# Reshaping a minibinder for a Tubby C-terminal-like domain

The target is a Tubby C-terminal-like domain-containing protein from leotiomyceta, or possibly one domain of it: MDADLRAPPSPVCLIKGHITERESVIWVRVHDRHLQDITIAGDDGEKLFSVEGPGGYSSMTLRRPLKDASGQPVFDLRRKIGWLVEDASGSKFAELCHKKFFTSQHTAIDGKILSSGELVEMRPRDAMGIINYVNIGNATIAEIAVHSNNIKKRFVRDRDISVYRVRVAQGVDLSLVILMAMIRAEMAHVWQK

The starting binder has 63 residues: DPILFPLKFDYFWALDEMEVILIDHRNGEYSDDEAAGHLAEYAGKAATLAALIAYEERKKAQQ

Predicted structure:
């Protein structure tokens, strides 16, 4: 049974210009273990965003630059103790953290949009975190579902390591939901190293 | 397993946080004292989780 999605009472944006006009499905395809190579497409196959990181372990300053379809920078997701989101100038837009240890909600994430103070969260529907909901207040703005998982298989350049089907409510910033899906993917990649 | 899975997940997550701390230290993000403090925190969590996992596996093996 699909969750009812809805926009938050007031808009919450990381970056303007990516607000959905209608409830949408996007596909997040992760091509490497370190989230340096990601393709994001609509349900029709149209490329919407990509991550094209610098590669190598020096890139384990752990930066994942998201770019739009035209190649323009959207944000840079940095892994810290937790996660930090920056724009191209290095300004901080959001901070996110994993829940405290020793809980059953192992995929739960709490996030804060620094410009507005707005809180965003991701919470699992199930014990394995196959489906996670992204919430702002009482509004579930997106559903992130694991579609396929090849994490334990040897990586091949054109092979998907993990694939997520993401339902996004109308009036929601796609870049915010993509951010949460990237974090969900990173958690899966850590668990199944 | 509803008991072992969350414990193992947290264990590997603690190890990954330690790796991230080491990378950030190498890149100059932490002083030596800051890095040592962060590492001690996550090493403590990992040790506790390893002990819990070992206990639960012994219980399961004795059933």

The target site offers nonpolar surface at Ile81, Phe101, Phe102, Met187, Val190 and Trp191, and positive charge at Arg79 and Lys80. The binder's first helix makes most of the contacts, supported by a loop and the second helix.

All structures and binding outcomes here are computed predictions, not measurements. Each mutant is made from the working design, the best so far, and its changes are kept only if predicted binding improves.

## E17W and Y42V

Binder Glu17, in the first helix, forms a salt bridge with target Arg79; Tyr42, in the second, touches target Ile81 and Phe101. After E17W and Y42V, does binding go down?

Prediction: Yes, sharply. No reliable bound pose emerges. Losing either the charge pair or the aromatic packing could be responsible.

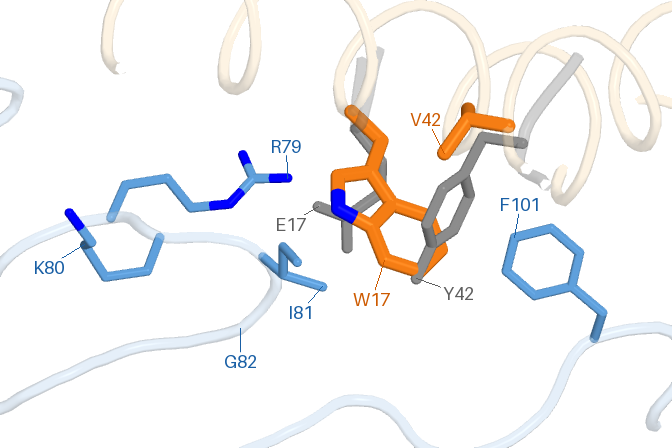
E17W and Y42V near target Arg79, Ile81 and Phe101, with old side chains gray, new ones orange and target residues blue. The close-ups each come from a single predicted structure, whose polar contacts are dashed; the text goes by what most predictions agree on, which may be fewer bonds.

## F9Y and E29L

Binder Phe9 rests against target His106, Met187 and Trp191, while Glu29, in the binder's loop, pairs with target Arg78 and Lys80. Where does this mutant land relative to the working design?

Prediction: Far below it. Its placement is uncertain. A hydroxyl may suit that largely nonpolar patch poorly, and leucine cannot form salt bridges, but the two effects are not separated.

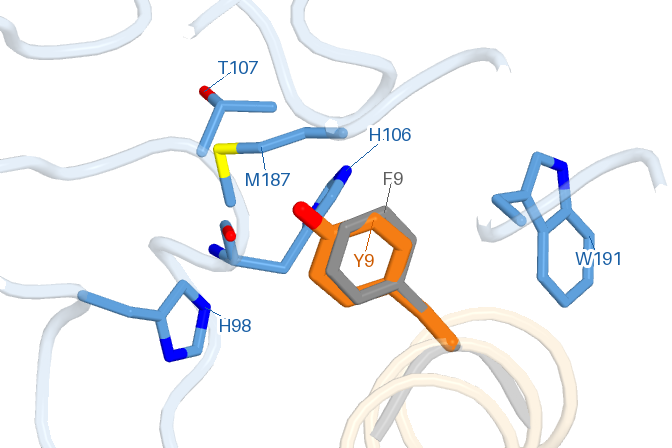
F9Y, overlaid on the earlier pose, near target His106, Met187 and Trp191.

## D16W and I21N

Binder Asp16 pairs with target Arg79 and Lys193 and touches Val190; binder Ile21 meets target Ile81. What are D16W and I21N likely to do to binding?

Prediction: Likely diminish it. Trp16 keeps the Val190 contact without the salt bridges, and Asn21 only grazes Ile81. Binder Tyr30 gains packing and a backbone hydrogen bond with Ile81, apparently too little compensation.

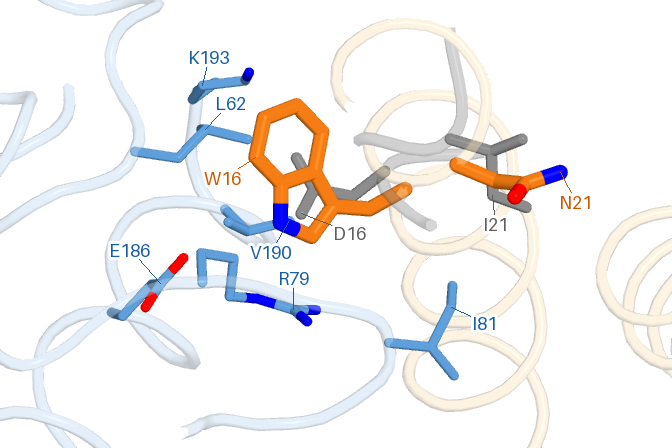
D16W and I21N near target Arg79, Ile81, Val190 and Lys193.

## I21F

Binder Ile21, lying against target Ile81, becomes aromatic. Is the interaction likely to be reinforced by I21F?

Prediction: No, likely undermined severely. The binder has no dependable pose. Perhaps the ring is too bulky for a spot that accommodates isoleucine.

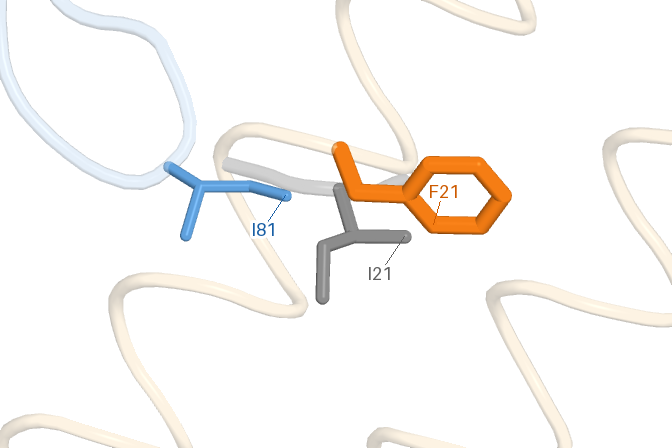
I21F beside target Ile81.

## F12K and I23R

In the binder's first helix, Phe12 touches target Trp191, and Ile23 touches target Met60 and Leu62. If F12K and I23R were the only differences, would binding remain the same?

Prediction: No, it would decrease greatly. The modelled complex is too uncertain to read. Both changes put charge at nonpolar contacts, and this mutant alone cannot assign blame.

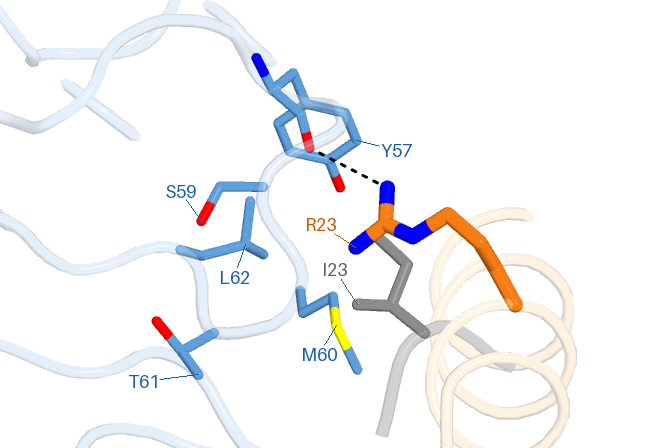
I23R near target Met60, Thr61 and Leu62.

## F5L and W13D

Binder Phe5 contacts target His106, Met128 and Trp191. Binder Trp13 nestles among target Arg79, Trp83, His98, Phe101, Met187 and Val190. Is this mutant an improvement or a regression?

Prediction: A large regression. No convincing pose appears. Replacing a broad ring with a small acid seems costly, though F5L may contribute.

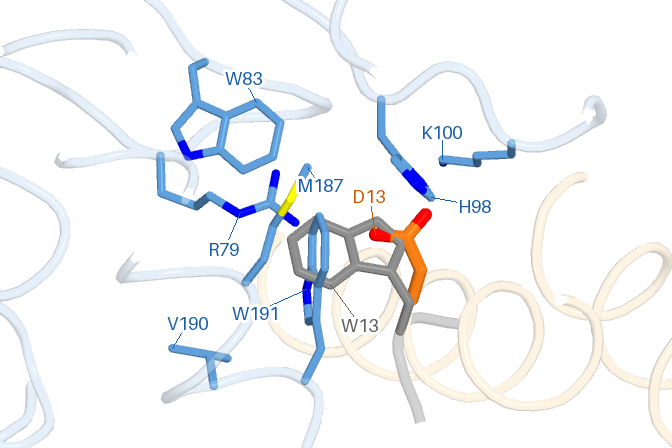
W13D among target Arg79, Trp83, His98 and Met187.

## W13E

Now binder Trp13 alone changes, within that same target pocket. After W13E, does binding go down?

Prediction: Yes, steeply. Again the binder cannot be placed reliably. Even with target Arg79 nearby, glutamate probably pays heavily for shedding water while leaving the pocket underfilled.

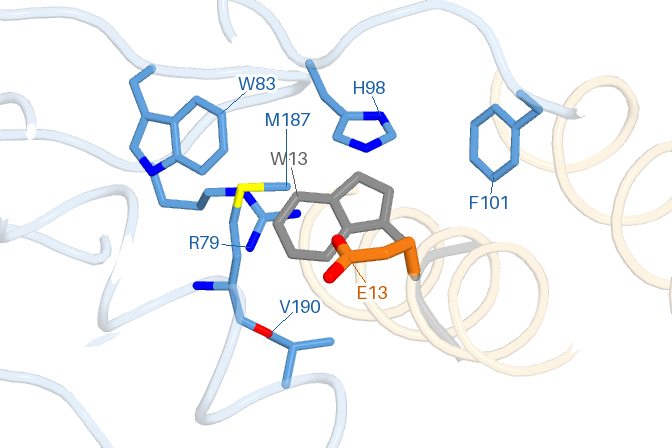
W13E, overlaid on the earlier pose, among target Arg79, Trp83 and Phe101.

## W13Q

Neutral glutamine replaces the binder's pocket-filling Trp13. Where does W13Q land relative to the working design?

Prediction: Below it. Gln13 hydrogen-bonds to the backbone of target Met187 and touches Met187 and Val190, but the aromatic partners are lost. Binder Ala14 also leaves target Phe101, and binder Asp16 sits near the like-charged target Glu186. An amide seems better tolerated than an acid, yet neither replaces the ring.

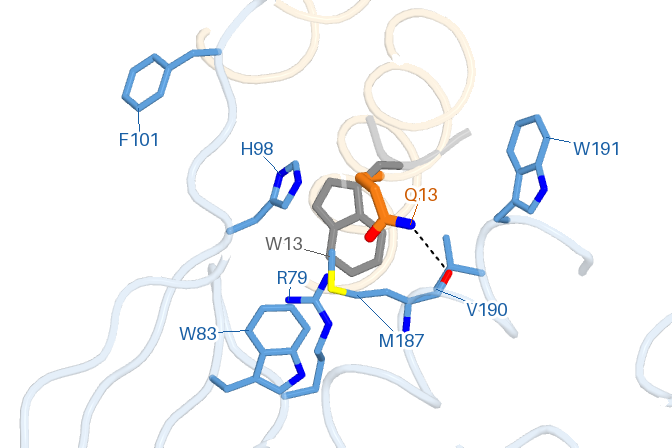
W13Q among target Trp83, Phe101, Met187 and Val190.

## V20D and I21F

Binder Val20 lies against target Leu62, Arg79 and Lys80, and its neighbour Ile21 against target Ile81. What are V20D and I21F likely to do to binding?

Prediction: Likely diminish it greatly. There is no trustworthy pose. Since I21F fares similarly alone, we learn little about aspartate here, except that it brings no rescue.

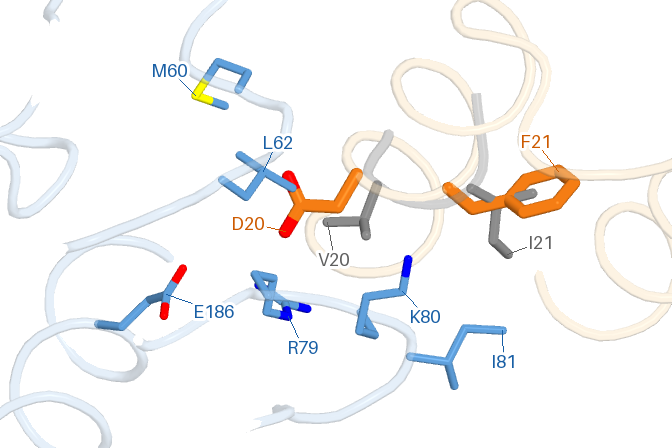
V20D and I21F, overlaid on the earlier pose, near target Arg79, Lys80 and Ile81.

## E17W

Binder Glu17, the salt-bridge partner of target Arg79, now changes by itself. Is the interaction likely to be reinforced by E17W?

Prediction: No, likely undermined badly. The pose is unresolved even with binder Tyr42 intact. Lost charge, added bulk or both may explain it, and the effect of Y42V remains unknown.

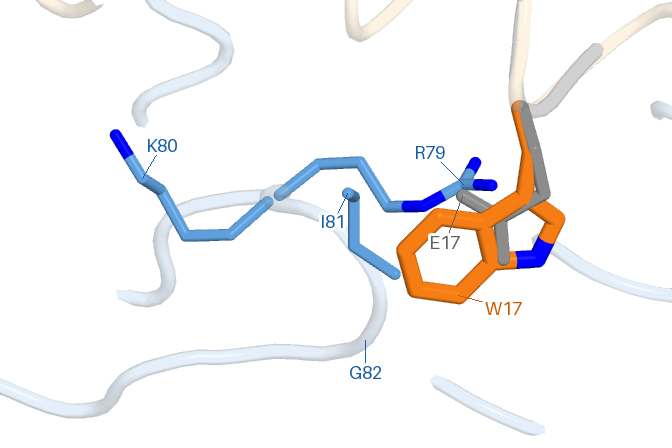
E17W, overlaid on the earlier pose, near target Arg79, Ile81 and Gly82.

## F12Y

Binder Phe12, against target Trp191, gains a hydroxyl. If F12Y were the only difference, would binding remain the same?

Prediction: Yes, about the same. Tyr12 still meets Trp191, suggesting that either ring serves. The working design keeps phenylalanine.

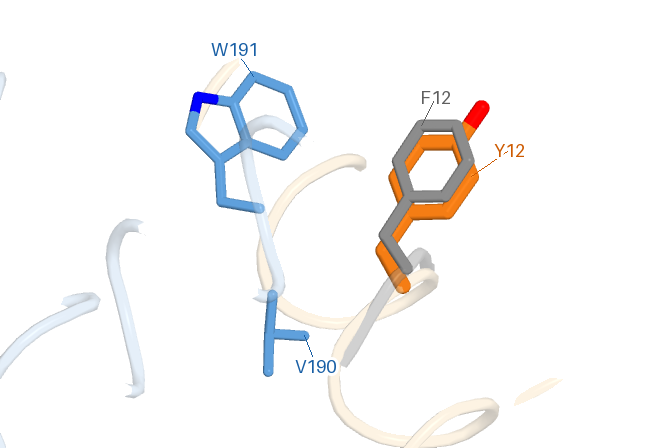
F12Y beside target Val190 and Trp191.

## D16N and I23R

Binder Asp16 forms salt bridges with target Arg79 and Lys193, and binder Ile23 leans on target Met60 and Leu62. Is this mutant an improvement or a regression?

Prediction: A large improvement, and it becomes the working design. Asn16 hydrogen-bonds to target Arg79 and still touches Val190. Arg23 retains Met60 and hydrogen-bonds to the Arg79 backbone, despite the nearby positive charge of target Lys80. Elsewhere, binder Asp10 gains a hydrogen bond to target His98, while binder Asp24 loses its salt bridge to Lys80.

The new hydrogen bonds may outweigh the lost charge pairs, but neither change earns the credit alone. Arginine's acceptability here also casts suspicion on F12K in the earlier pairing.

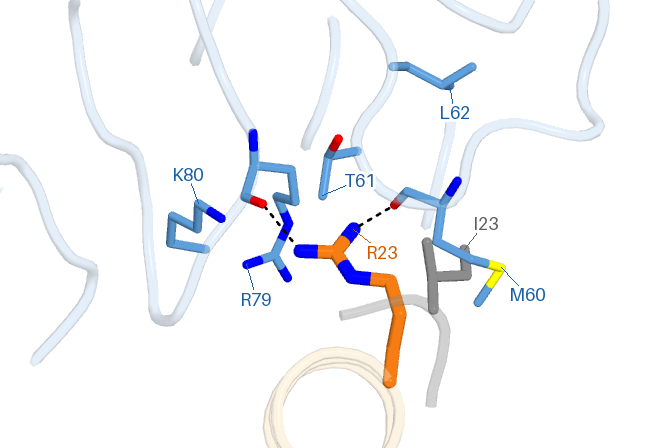
I23R near target Met60, Arg79 and Lys80.

## L7S

Binder Leu7, early in the first helix, only brushes target Phe102. After L7S, does binding go down?

Prediction: Yes, by a lot. Ser7 makes no lasting target contact, and binder Phe5 loses target His106, Met128 and Trp191, although binder Asp24 regains its salt bridge. Serine favors helices less than leucine does, so this end of the helix may loosen.

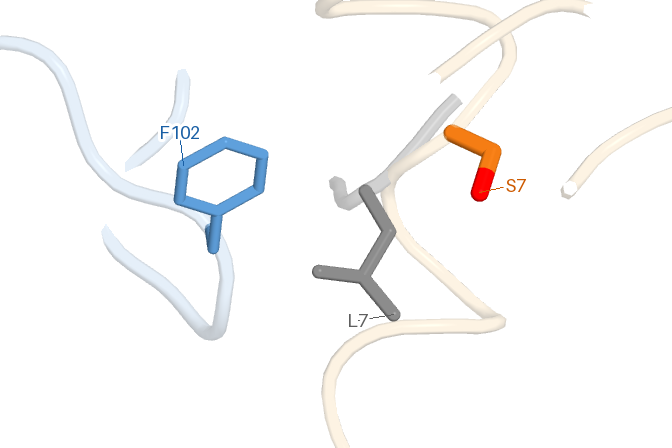
L7S near target Phe102.

## H38F

His38, in the binder's second helix, touches target Ile81. Where does H38F land relative to the working design?

Prediction: Far below it. Phe38 still touches Ile81, so the contacts do not explain the drop.

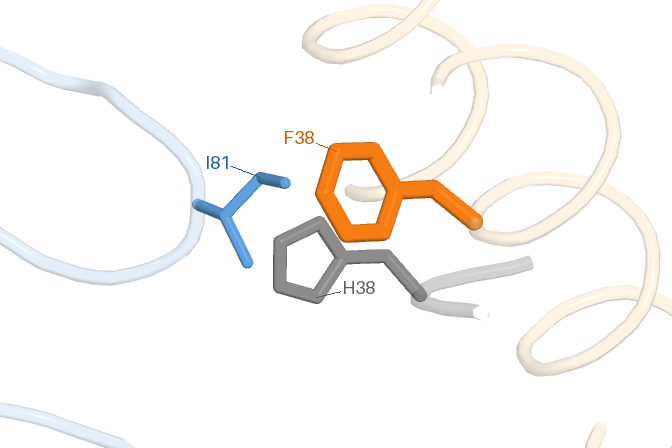
H38F beside target Ile81.

## V20N

In the working design, Val20 sits against target Arg79 and Lys80. What is V20N likely to do to binding?

Prediction: Likely diminish it greatly. No clear bound arrangement emerges. Arginine and lysine have long nonpolar stems, which may suit valine better than a polar side chain.

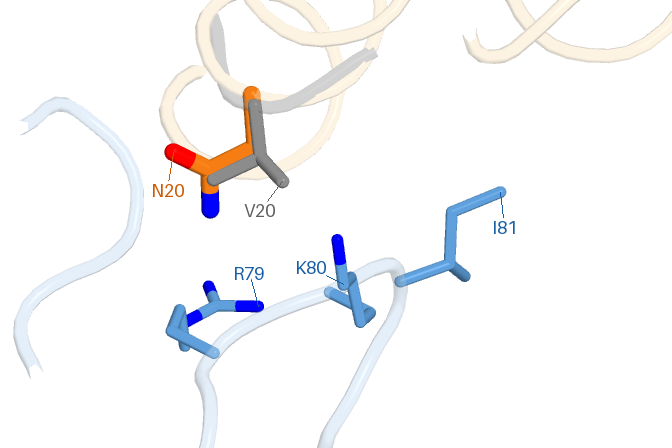
V20N, overlaid on the earlier pose, near target Arg79 and Lys80.

## D10N

Binder Asp10 touches target Phe101 and hydrogen-bonds to target His98 and the Phe102 backbone. Is the interaction likely to be reinforced by D10N?

Prediction: Yes, likely reinforced, and the change is kept. Asn10 retains the His98 bond, trades the Phe102 backbone bond for bonds to the backbone of target Lys100 and Phe101, and lies against Phe101 and His106. Binder Ala14 and Leu49 also gain contact with Phe101. An amide can donate hydrogen bonds as well as accept them, which probably suits this target loop.

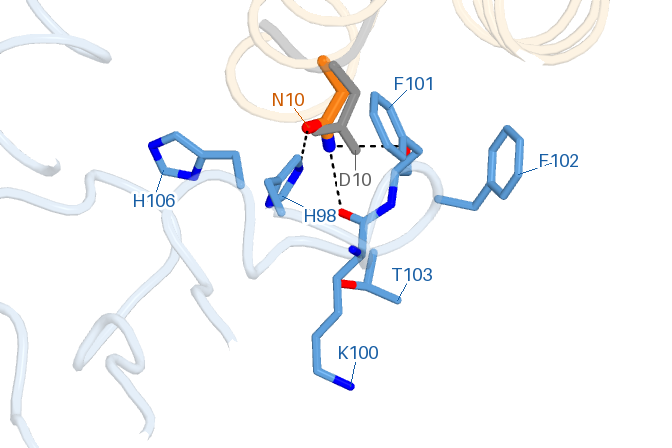
D10N near target His98, Lys100, Phe101 and His106.

## What this target wants

The best design overall carries D10N, D16N and I23R, and is predicted to bind far better than the start, with a confidently modelled interface: DPILFPLKFNYFWALNEMEVILRDHRNGEYSDDEAAGHLAEYAGKAATLAALIAYEERKKAQQ

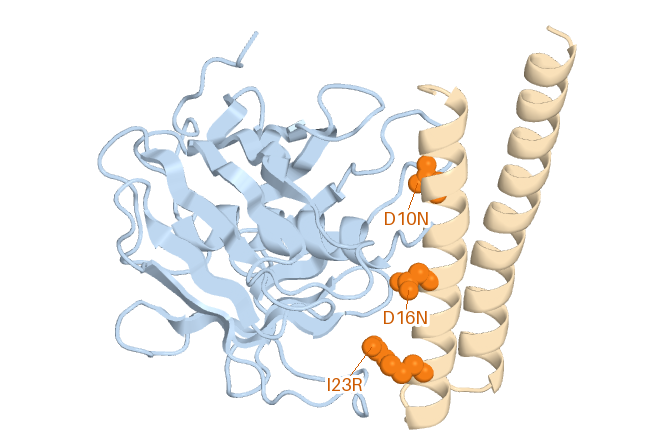
The final complex, with the target pale blue, the binder pale orange and the D10N, D16N and I23R side chains as orange spheres.

The predictions favor an aromatic face on the binder's first helix: Trp13 in the pocket, with Phe5, Phe9 and either phenylalanine or tyrosine at position 12 around target Trp191. They favor compact nonpolar Val20 and Ile21 on the binder, facing target residues 79 to 81. The second helix retains His38 against target Ile81 and covers target Phe101 and Phe102.

Among the binder's polar positions, they favor Glu17 paired with target Arg79, Asn10 against the target's loop backbone, and Asn16 together with Arg23.

The predictions argue against small polar or acidic side chains at binder position 13, large rings at 17 or 21, asparagine at 20 and phenylalanine at 38. They also disfavor serine at 7, even though the leucine there scarcely meets the target.